# Reading an antibody interface with an archaeal TIGR04076 protein

The target is an archaeal protein of the TIGR04076 family. Its site spans several strands and their neighboring loops, mixing acidic, basic and hydrophobic side chains.

Target sequence: MVSFRITVVKVFEPKDVIGKDFIRTNGEPIPKCPFLEETQKFLVDEMLTQPEGFCPHAWYGIFKEIWMLRNGNGYPDWTGENTLFATCPDGIRPVCFKIEKLDHK

Starting antibody Fv: VH: QVQLVQSGAEVKKPGASVKVSCKAFGYTTIDALMHWVRQAPGQGLEWVGWIRFSDGKTNYAQKFQGRVTMTRDTSISTAYMELSRLRSDDTAVYYCARDDVFSEEPIIWGQGTMVTVSS VL: DIQMTQSPSSVSASVGDRVTIACRASESVSGWLNWYQQRPGKAPQLLIYAANVLDSGVPSRFSGSGSGTDFTLTINSLQPEDFATYYCQQEKNQRWTFGGGTKLEIK

Predicted structure:
Amino acid sequence: MVSFRITVVKVFEPKDVIGKDFIRTNGEPIPKCPFLEETQKFLVDEMLTQPEGFCPHAWYGIFKEIWMLRNGNGYPDWTGENTLFATCPDGIRPVCFKIEKLDHK
Amino acid sequence: QVQLVQSGAEVKKPGASVKVSCKAFGYTTIDALMHWVRQAPGQGLEWVGWIRFSDGKTNYAQKFQGRVTMTRDTSISTAYMELSRLRSDDTAVYYCARDDVFSEEPIIWGQGTMVTVSS
Amino acid sequence: DIQMTQSPSSVSASVGDRVTIACRASESVSGWLNWYQQRPGKAPQLLIYAANVLDSGVPSRFSGSGSGTDFTLTINSLQPEDFATYYCQQEKNQRWTFGGGTKLEIK
């Protein structure tokens, strides 16, 4: 039933991306992602359902990689047939994921 | 290839503390959890908690909350577990187990450290 | 914390037998269920993760099934090296709980 495992590799702050805090229009700095932590893991079933507790925005951003990895051979000369790295769509404080296709054989 | 090497056996009296170390050898990253698991003689496995190497965040099993302290030293790839106010029923083999984001093996275990608590 | 109930606590079996070990969680662990083999005096060794994925180098006579709360480890055609203690372990939210263990003894 389980087809993929997603691991949170890095949770970036605005400082990491633009070299300084970004101040919101309400006067407060944009924090790093409050929903995902480094080392956190998620399982994806055969139906490619968004895992419980996963961020919907991140899911949107990485789904195409999951689809490609399920239906193809990945990049054997890069990260391999079963492993890919991808980020959520948040350009100022991205979260980086490791995506592993699980082999039941 | 990562290997975990733990500190040697300890004999302690009730009421004392013990600090067990677990050093990782080989290619490692700071994006890892170090779990601690104990096993009393003839008994099953019991999770104690984890420490995250990157920031030192800890997560303890409820049973050990208030008696266990986990620390790490990233410069030598070593995690520590200290258990205080020891009782005879704390006599066990204490294992470390590493969950490393970069490792192809899901979890790597140390060899275990025997801690004996006796009068 | 999620409680794991493992049964039976021990099994006597012969080489070539089929053995089934059950594990029940007090609440859903989804697919976050691992199986370990432990020989006397040794650290546990991972057999199966994500309920049914064999760890590298694990013989195909081992299999895992189940989801949610009810899980099963099956060993087909027991070999002499399979006589050990087996534990289920949940890792939902990276908090671990182990079953009580099943000692598999030669008859």
């Amino acid at each position: 039933m389980v087809s993929f495992r997603i691991t949170v590799v890095k949770v970036f702050e605005p400082k990491d991306v633009i070299g300084k805090d970004f101040i919101r229009t309400n006067g407060e700095p944009i924090p790093k992602c409050p929903f995902l932590e480094e080392t956190q893991k998620f399982l994806v079933d055969e139906m490619l359902t968004q895992p419980e507790g996963f961020c919907p925005h991140a899911w949107y951003g990485i789904f195409k990689e999951i689809w490609m990895l399920r239906n193809g051979n990945g990049y054997p000369d890069w990260t391999g047939e079963n492993t890919l790295f991808a980020t959520c769509p948040d350009g100022i404080r991205p979260v980086c994921f490791k995506i592993e296709k699980l082999d039941h054989k | 290839q990562v290997q975990l090497v733990q500190s040697g056996a300890e004999v302690k009296k009730p009421g004392a503390s013990v600090k067990v170390s677990c050093k990782a050898f080989g290619y490692t990253t700071i994006d890892a959890l170090m779990h601690w698991v104990r096993q009393a003689p003839g008994q099953g496995l019991e999770w104690v908690g984890w420490i995250r190497f990157s920031d030192g965040k800890t997560n303890y099993a409820q049973k050990f909350q208030g008696r266990v302290t986990m620390t790490r030293d990233t410069s030598i790839s070593t995690a520590y577990m200290e258990l205080s106010r020891l009782r005879s029923d704390d006599t066990a083999v204490y294992y470390c187990a590493r969950d490393d984001v970069f490792s192809e093996e899901p979890i790597i275990w140390g060899q275990g450290t025997m801690v004996t608590v006796s009068s | 914390d999620i409680q794991m109930t493992q049964s039976p606590s021990s099994v006597s079996a012969s080489v070539g037998d089929r053995v089934t070990i059950a594990c029940r969680a007090s609440e859903s662990v989804s697919g976050w269920l691992n199986w370990y083999q432990q020989r006397p005096g040794k650290a546990p060794q991972l057999l199966i993760y994500a309920a049914n994925v064999l760890d590298s180098g694990v013989p195909s006579r081992f299999s895992g099934s189940g989801s949610g709360t009810d899980f099963t480890l099956t060993i087909n055609s027991l070999q002499p090296e399979d006589f050990a203690t087996y534990y289920c372990q949940q890792e939902k939210n990276q908090r671990w709980t182990f079953g009580g263990g099943t000692k598999l003894e030669i008859k």

Nothing here is measured in a lab: structures are predicted, and each effect is judged by how a model scores the interface.

H: and L: mark the antibody's heavy and light chains, while residues without a prefix belong to the target. Numbering runs sequentially along each chain and follows no antibody scheme.

In the starting model, H:R52 and H:K57 form salt bridges with E37, and H:D99 forms one with K41. H:L33 rests against T39, H:V101 against T7, and L:W32 across K41, F42 and L43. H:D31 lies near E38, and L:N52 hydrogen-bonds to H104.

## Design 1

What happens when L:W32L in CDR-L1 is paired with L:N52Y in CDR-L2? The modelled interface improves, and this becomes the current lead. Leucine keeps tryptophan's contacts with K41 and L43 but leaves F42. Tyrosine replaces the hydrogen bond to H104 with packing and bonds to S3. Elsewhere, L:E91 gains a salt bridge to K41. This comparison cannot divide the credit.

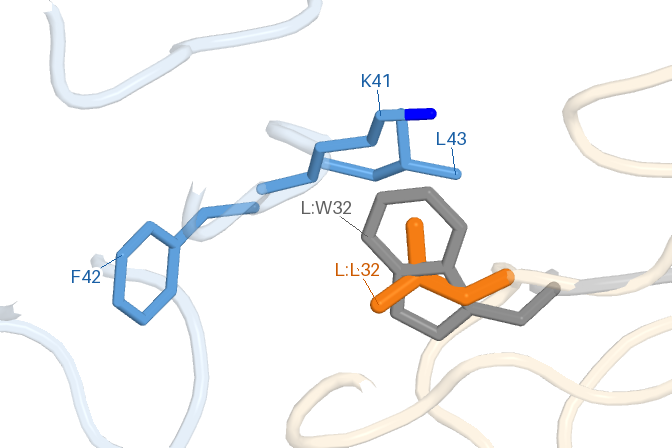
L:W32L, with the old side chain gray, the new one orange, and target residues K41, F42 and L43 blue. The close-ups each come from a single predicted structure, whose polar contacts are dashed; a bond that most other predictions lack is treated as absent in the text.

## Design 2

What if L:L32W alone restores the tryptophan? The calculation disfavors it, so leucine stays. The ring regains F42, but the L:E91 bridge to K41 disappears, as does a hydrogen bond from L:S30 to E52. In this background, the smaller side chain may leave its neighbors room for polar contacts.

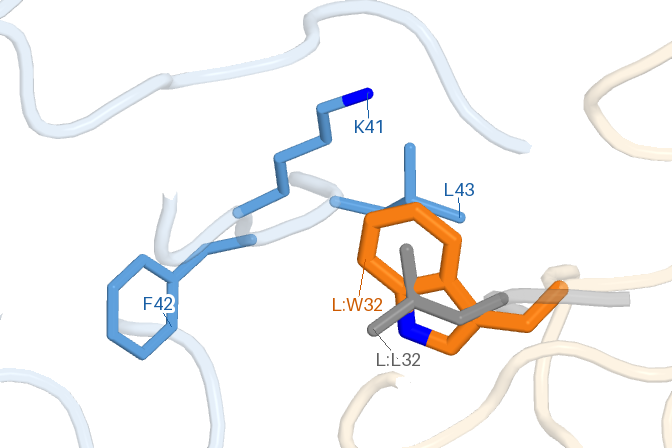
L:L32W beside target residues K41, F42 and L43.

## Design 3

How does H:D99N in CDR-H3 fare together with L:L32Y? It is predicted to bind far worse, and neither substitution is kept. Asparagine removes the charge that pairs with K41, while tyrosine puts a ring where leucine meets K41 and L43. The model cannot place this antibody reliably, so blaming the missing charge is only an inference.

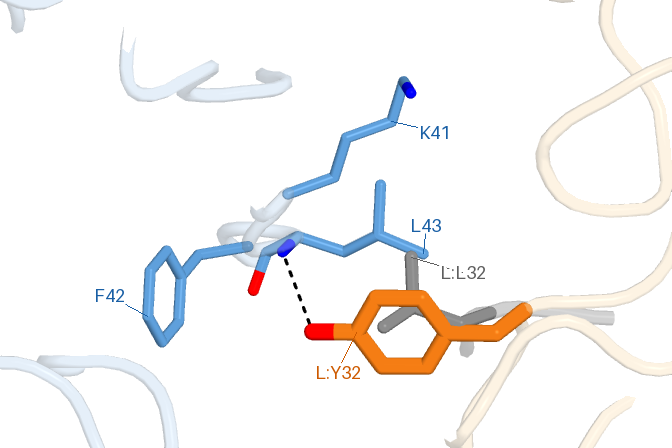
L:L32Y with target residues K41, F42 and L43.

## Design 4

What should we expect from H:D31Y in CDR-H1, H:F102L in CDR-H3 and L:L32W? The trio is predicted to be advantageous and becomes the current lead. Tyrosine replaces an acid near the acidic E38 and lies against K10 and E38, plausibly relieving repulsion. H:L102 keeps F85 but leaves V9, and L:W32 regains F42. Since tryptophan alone is disfavored in design 2, the heavy-chain pair probably offsets or alters its cost.

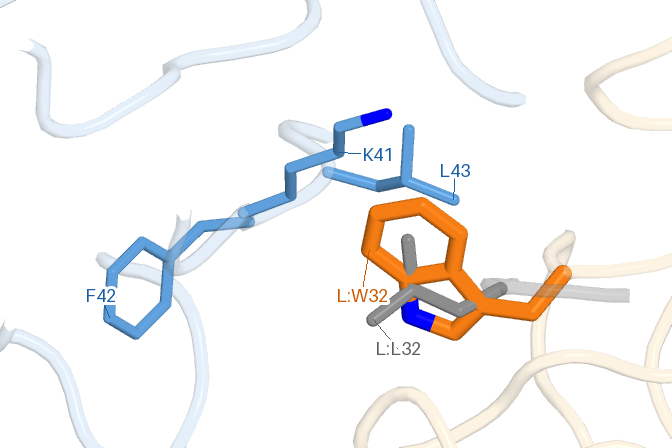
L:L32W shown near target residues K41, F42 and L43.

## Design 5

What does L:Y52L do in CDR-L2? The result is inferior by the score, and tyrosine stays. The ring touches M1, V2, L102 and D103, with hydrogen bonds to the backbones of V2 and D103. Leucine reaches only M1, and neighboring L:V53 loses target L102. Its branched shape may fit poorly against these two ends of the target chain.

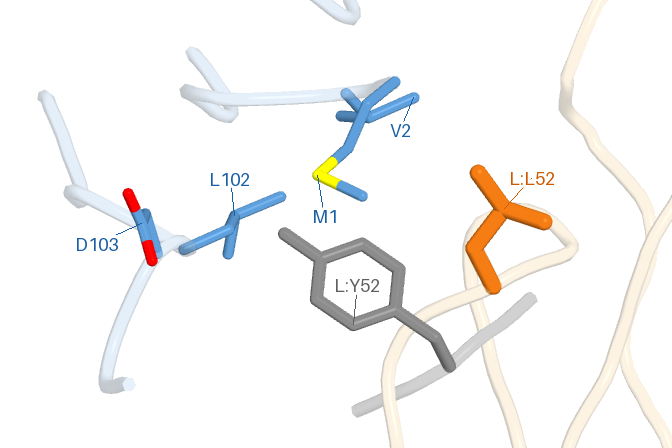
L:Y52L among target residues M1, V2, L102 and D103.

## Design 6

Suppose H:S54I in CDR-H2 accompanies H:D99G and H:V101I in CDR-H3: what follows? The modelled interface deteriorates sharply, leaving the current lead in place. There, serine hydrogen-bonds to E38, aspartate pairs with K41, and valine fits against T7 and T39. The substitutions remove a hydroxyl and a charge and enlarge the valine. Any could matter, and no trustworthy arrangement emerges to show the new contacts.

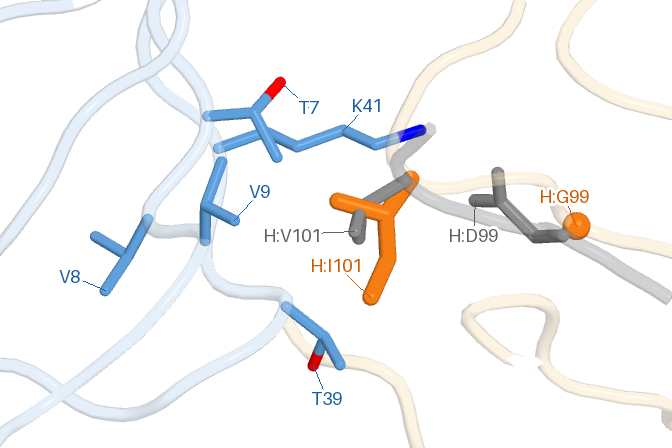
H:V101I and H:D99G with target residues T7, V8, V9, T39 and K41.

## Design 7

Where do H:R52N in CDR-H2 and L:W32V take us? The pair is strongly disfavored by the calculation and is dropped. Arginine bridges to E37, bonds to the E38 backbone and touches T39, while tryptophan covers K41 through L43. Both replacements are shorter, and asparagine is neutral. Lost reach and charge are plausible causes, though the complex is too uncertain to inspect.

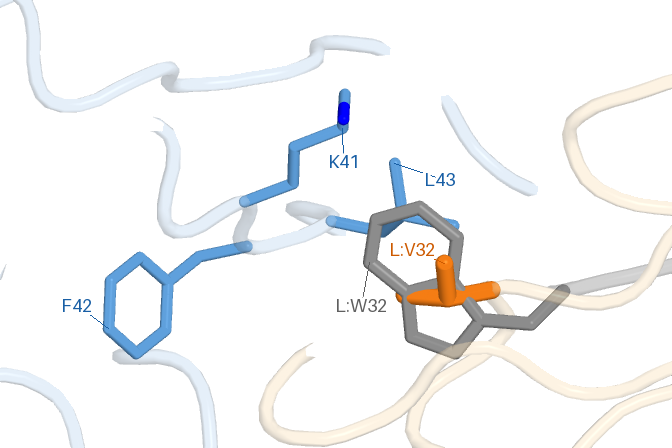
L:W32V next to target residues K41, F42 and L43.

## Design 8

How does CDR-H3 respond to H:V101L and H:S103W? Together they are predicted to be very damaging, so the current lead stands. Leucine retains T39 but loses valine's contact with T7 and its backbone hydrogen bond to K98. Where serine only grazes K98, tryptophan reaches F85, yet H:L102 loses that same partner. The added bulk may shift the loop out of position.

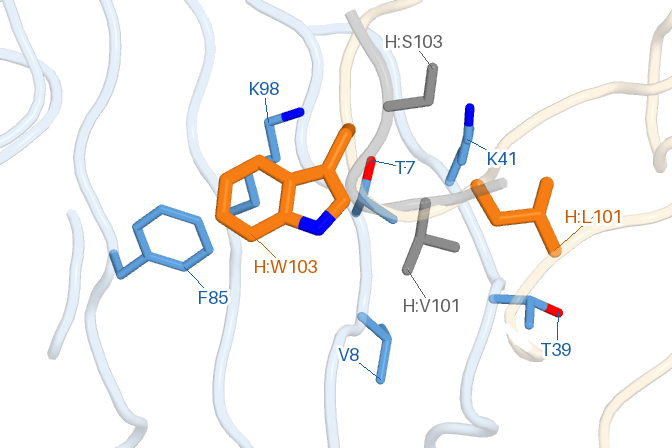
H:V101L and H:S103W with target residues T7, V8, T39, K41, F85 and K98.

## Design 9

And H:S54M in CDR-H2 with H:D99R in CDR-H3? This design is far inferior by the score and is set aside. Methionine lacks the hydroxyl that bonds to E38, and arginine replaces the acidic partner of K41 with another positive charge. Repulsion is a reasonable guess, but the model offers no dependable placement to check it against.

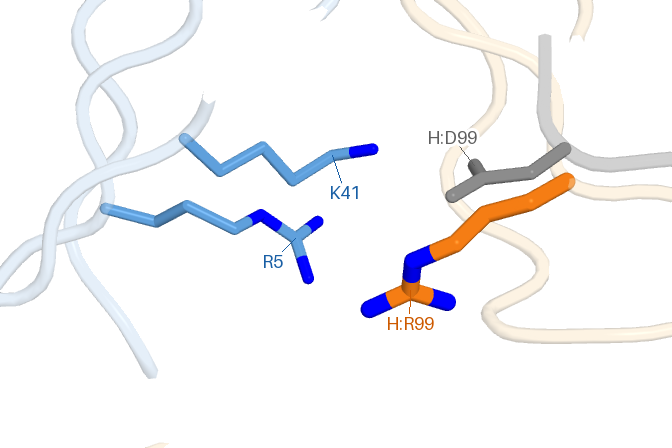
H:D99R near target residues R5 and K41.

## Design 10

What comes of H:M34E in CDR-H1? The calculation favors it, and the glutamate joins the current lead. Neither residue touches the target consistently. Elsewhere, H:Y31 gains packing with V9 and H:R52 with E38, while L:Y52 loses its packing with D103 and L:V53 with L102. An indirect adjustment of the loops is possible, but the contacts do not clearly explain the gain.

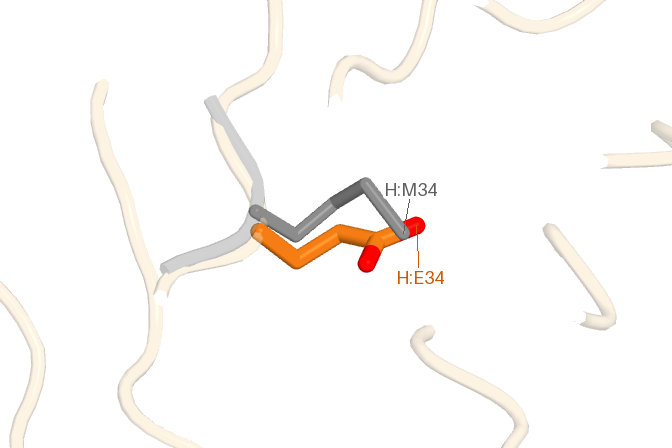
H:M34E, with no target residue close enough to be drawn.

## Design 11

How does L:Q94H in CDR-L3 compare? It is predicted to be tolerated, with no clear gain, so glutamine stays. Histidine preserves the hydrogen bond to the T39 backbone and adds contact with K41. Either polar side chain seems able to serve here.

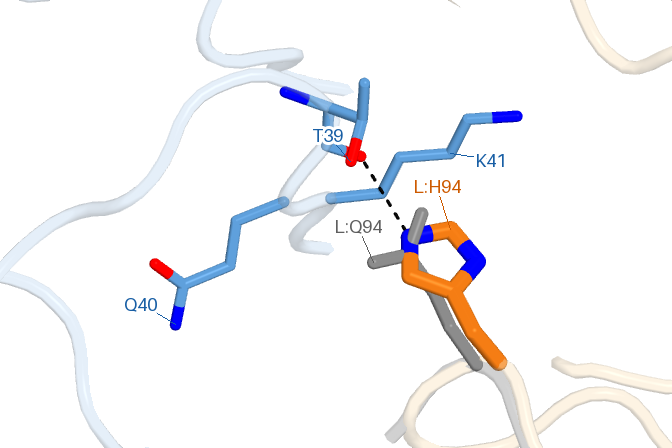
L:Q94H alongside target residues T39, Q40 and K41.

## Design 12

What if all three light-chain loops change, through L:W32F, L:Y52S and L:E91D? The score is about level, and none is carried forward. Phenylalanine covers K41, F42 and L43 as tryptophan does, and neither acid holds a steady contact. Serine gives up M1 and V2 and merely brushes H104. New contacts elsewhere, including L:V53 with L102 and a salt bridge from L:K92 to E52, may compensate.

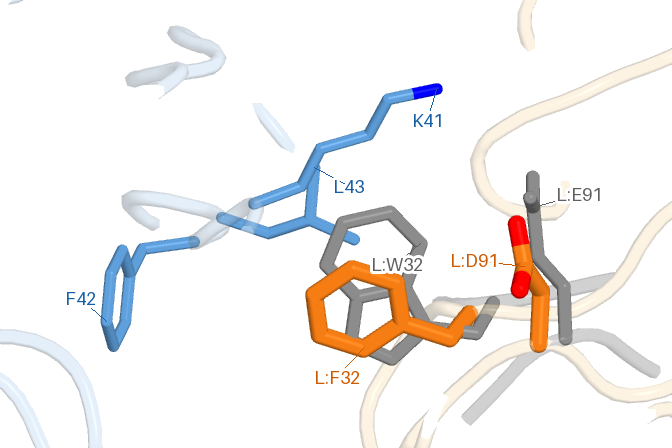
L:W32F and L:E91D with target residues K41, F42 and L43.

## Design 13

What does removing a hydroxyl through L:Y52F do? Predicted binding is essentially unchanged, and the current lead keeps tyrosine. Phenylalanine loses the hydrogen bond to the V2 backbone but still touches M1 and V2 and adds L102 and D103. That bond therefore appears dispensable.

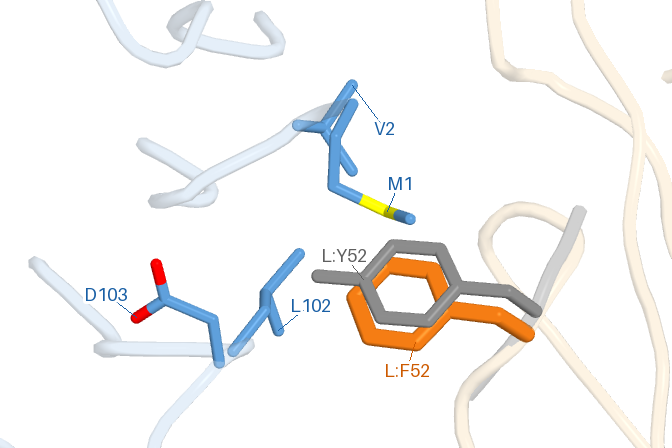
L:Y52F beside target residues M1, V2, L102 and D103.

## Design 14

How about H:L33T in CDR-H1 combined with L:Y52L? The modelled interface deteriorates, and both are dropped. Threonine trades packing against T39 for a hydrogen bond, while L:L52 leaves M1 and V2 for H104. Design 5 makes the light-chain leucine a suspect, but threonine's own effect remains unknown.

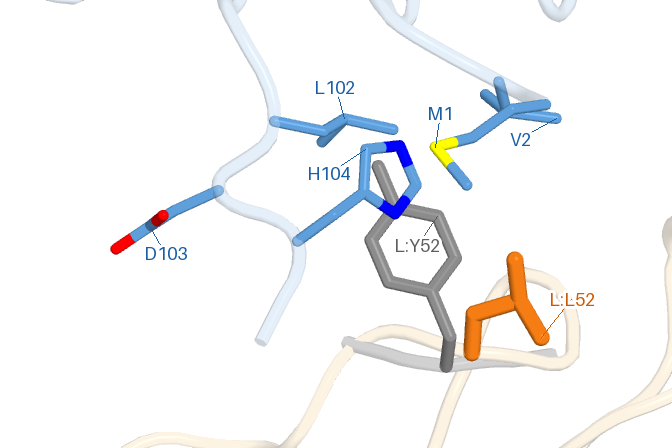
L:Y52L with target residues M1, V2, L102, D103 and H104.

## Design 15

What follows from H:V101Y in CDR-H3 and L:L54M in CDR-L2? The antibody is predicted to bind much worse, so the current lead holds. Tyrosine keeps valine's contacts with T7, V9 and T39 but loses the backbone hydrogen bond to K98, and H:Y31 comes away from V9, K10 and E38. Methionine gives up only a glancing contact with K105. Crowding by the new ring seems the likelier cause, although it is not tested alone.

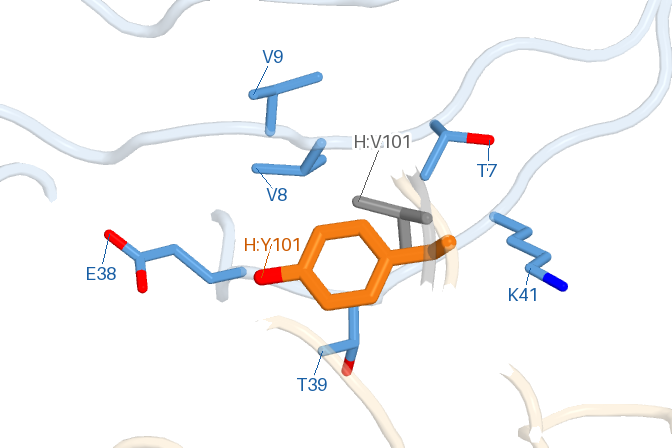
H:V101Y among target residues T7, V8, V9, E38, T39 and K41.

## Design 16

What do H:A32F and H:L33R in CDR-H1 do alongside H:R52N? The calculation disfavors them heavily, and none is kept. H:F32 barely reaches T39 and H:R33 lies against it, much like their predecessors. Asparagine keeps the bond to the E38 backbone and adds one to T39, but the E37 salt bridge is gone. H:V101 also loses V9, and H:L102 loses F85. A new bridge from L:E91 to K41 apparently cannot make up the difference.

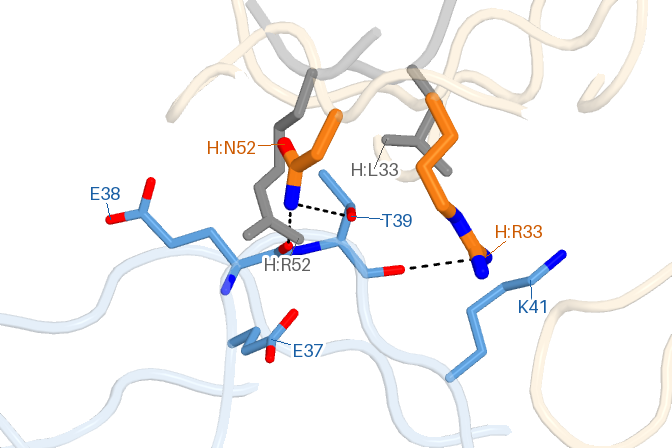
H:R52N and H:L33R with target residues E37, E38, T39 and K41.

## The resulting antibody

Design 10 ranks best overall and is far superior to the start by the score, with moderate confidence in its predicted interface. It carries H:D31Y, H:M34E, H:F102L and L:N52Y, while L:W32 ends as it begins.

Final sequence: VH: QVQLVQSGAEVKKPGASVKVSCKAFGYTTIYALEHWVRQAPGQGLEWVGWIRFSDGKTNYAQKFQGRVTMTRDTSISTAYMELSRLRSDDTAVYYCARDDVLSEEPIIWGQGTMVTVSS VL: DIQMTQSPSSVSASVGDRVTIACRASESVSGWLNWYQQRPGKAPQLLIYAAYVLDSGVPSRFSGSGSGTDFTLTINSLQPEDFATYYCQQEKNQRWTFGGGTKLEIK

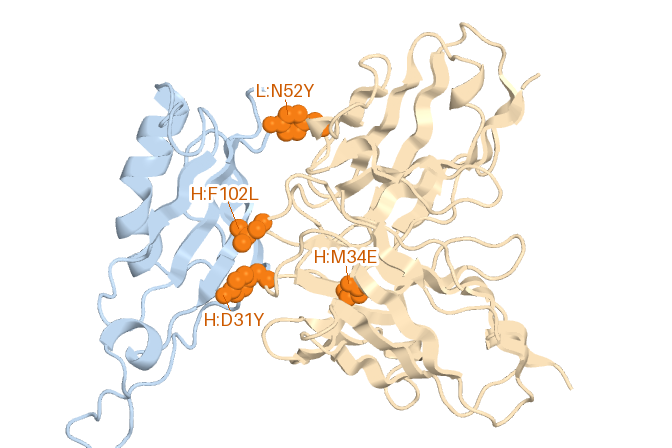
The whole final complex, with the target pale blue, the binder pale orange, and side chains that differ from the start as orange spheres.

## What does this target want from a binder?

The predictions favor complementary charges: H:R52 and H:K57 facing E37, and H:D99 facing K41. Every design replacing H:R52 or H:D99 falls far behind, although each also carries other substitutions. Near E38, the best design offers a small hydrogen-bonding H:S54 and a neutral aromatic H:Y31.

Against T7, V9, T39 and F85, the favored arrangement uses modest hydrophobic side chains: H:L33, H:V101 and H:L102. H:E34 is favored on its own, for reasons that remain unclear.

The light chain appears more accommodating. Its position 32 suits a hydrophobic residue over K41 and L43, with leucine, tryptophan or phenylalanine serving according to context. Its position 52 accepts tyrosine or phenylalanine, and serine in one combination, while its position 94 takes glutamine or histidine to bond with the T39 backbone.

The calculations argue against leucine at light-chain position 52 and, on the evidence of combined substitutions, against enlarging H:V101, placing an acid beside E38, or giving up the salt bridges of H:R52 and H:D99.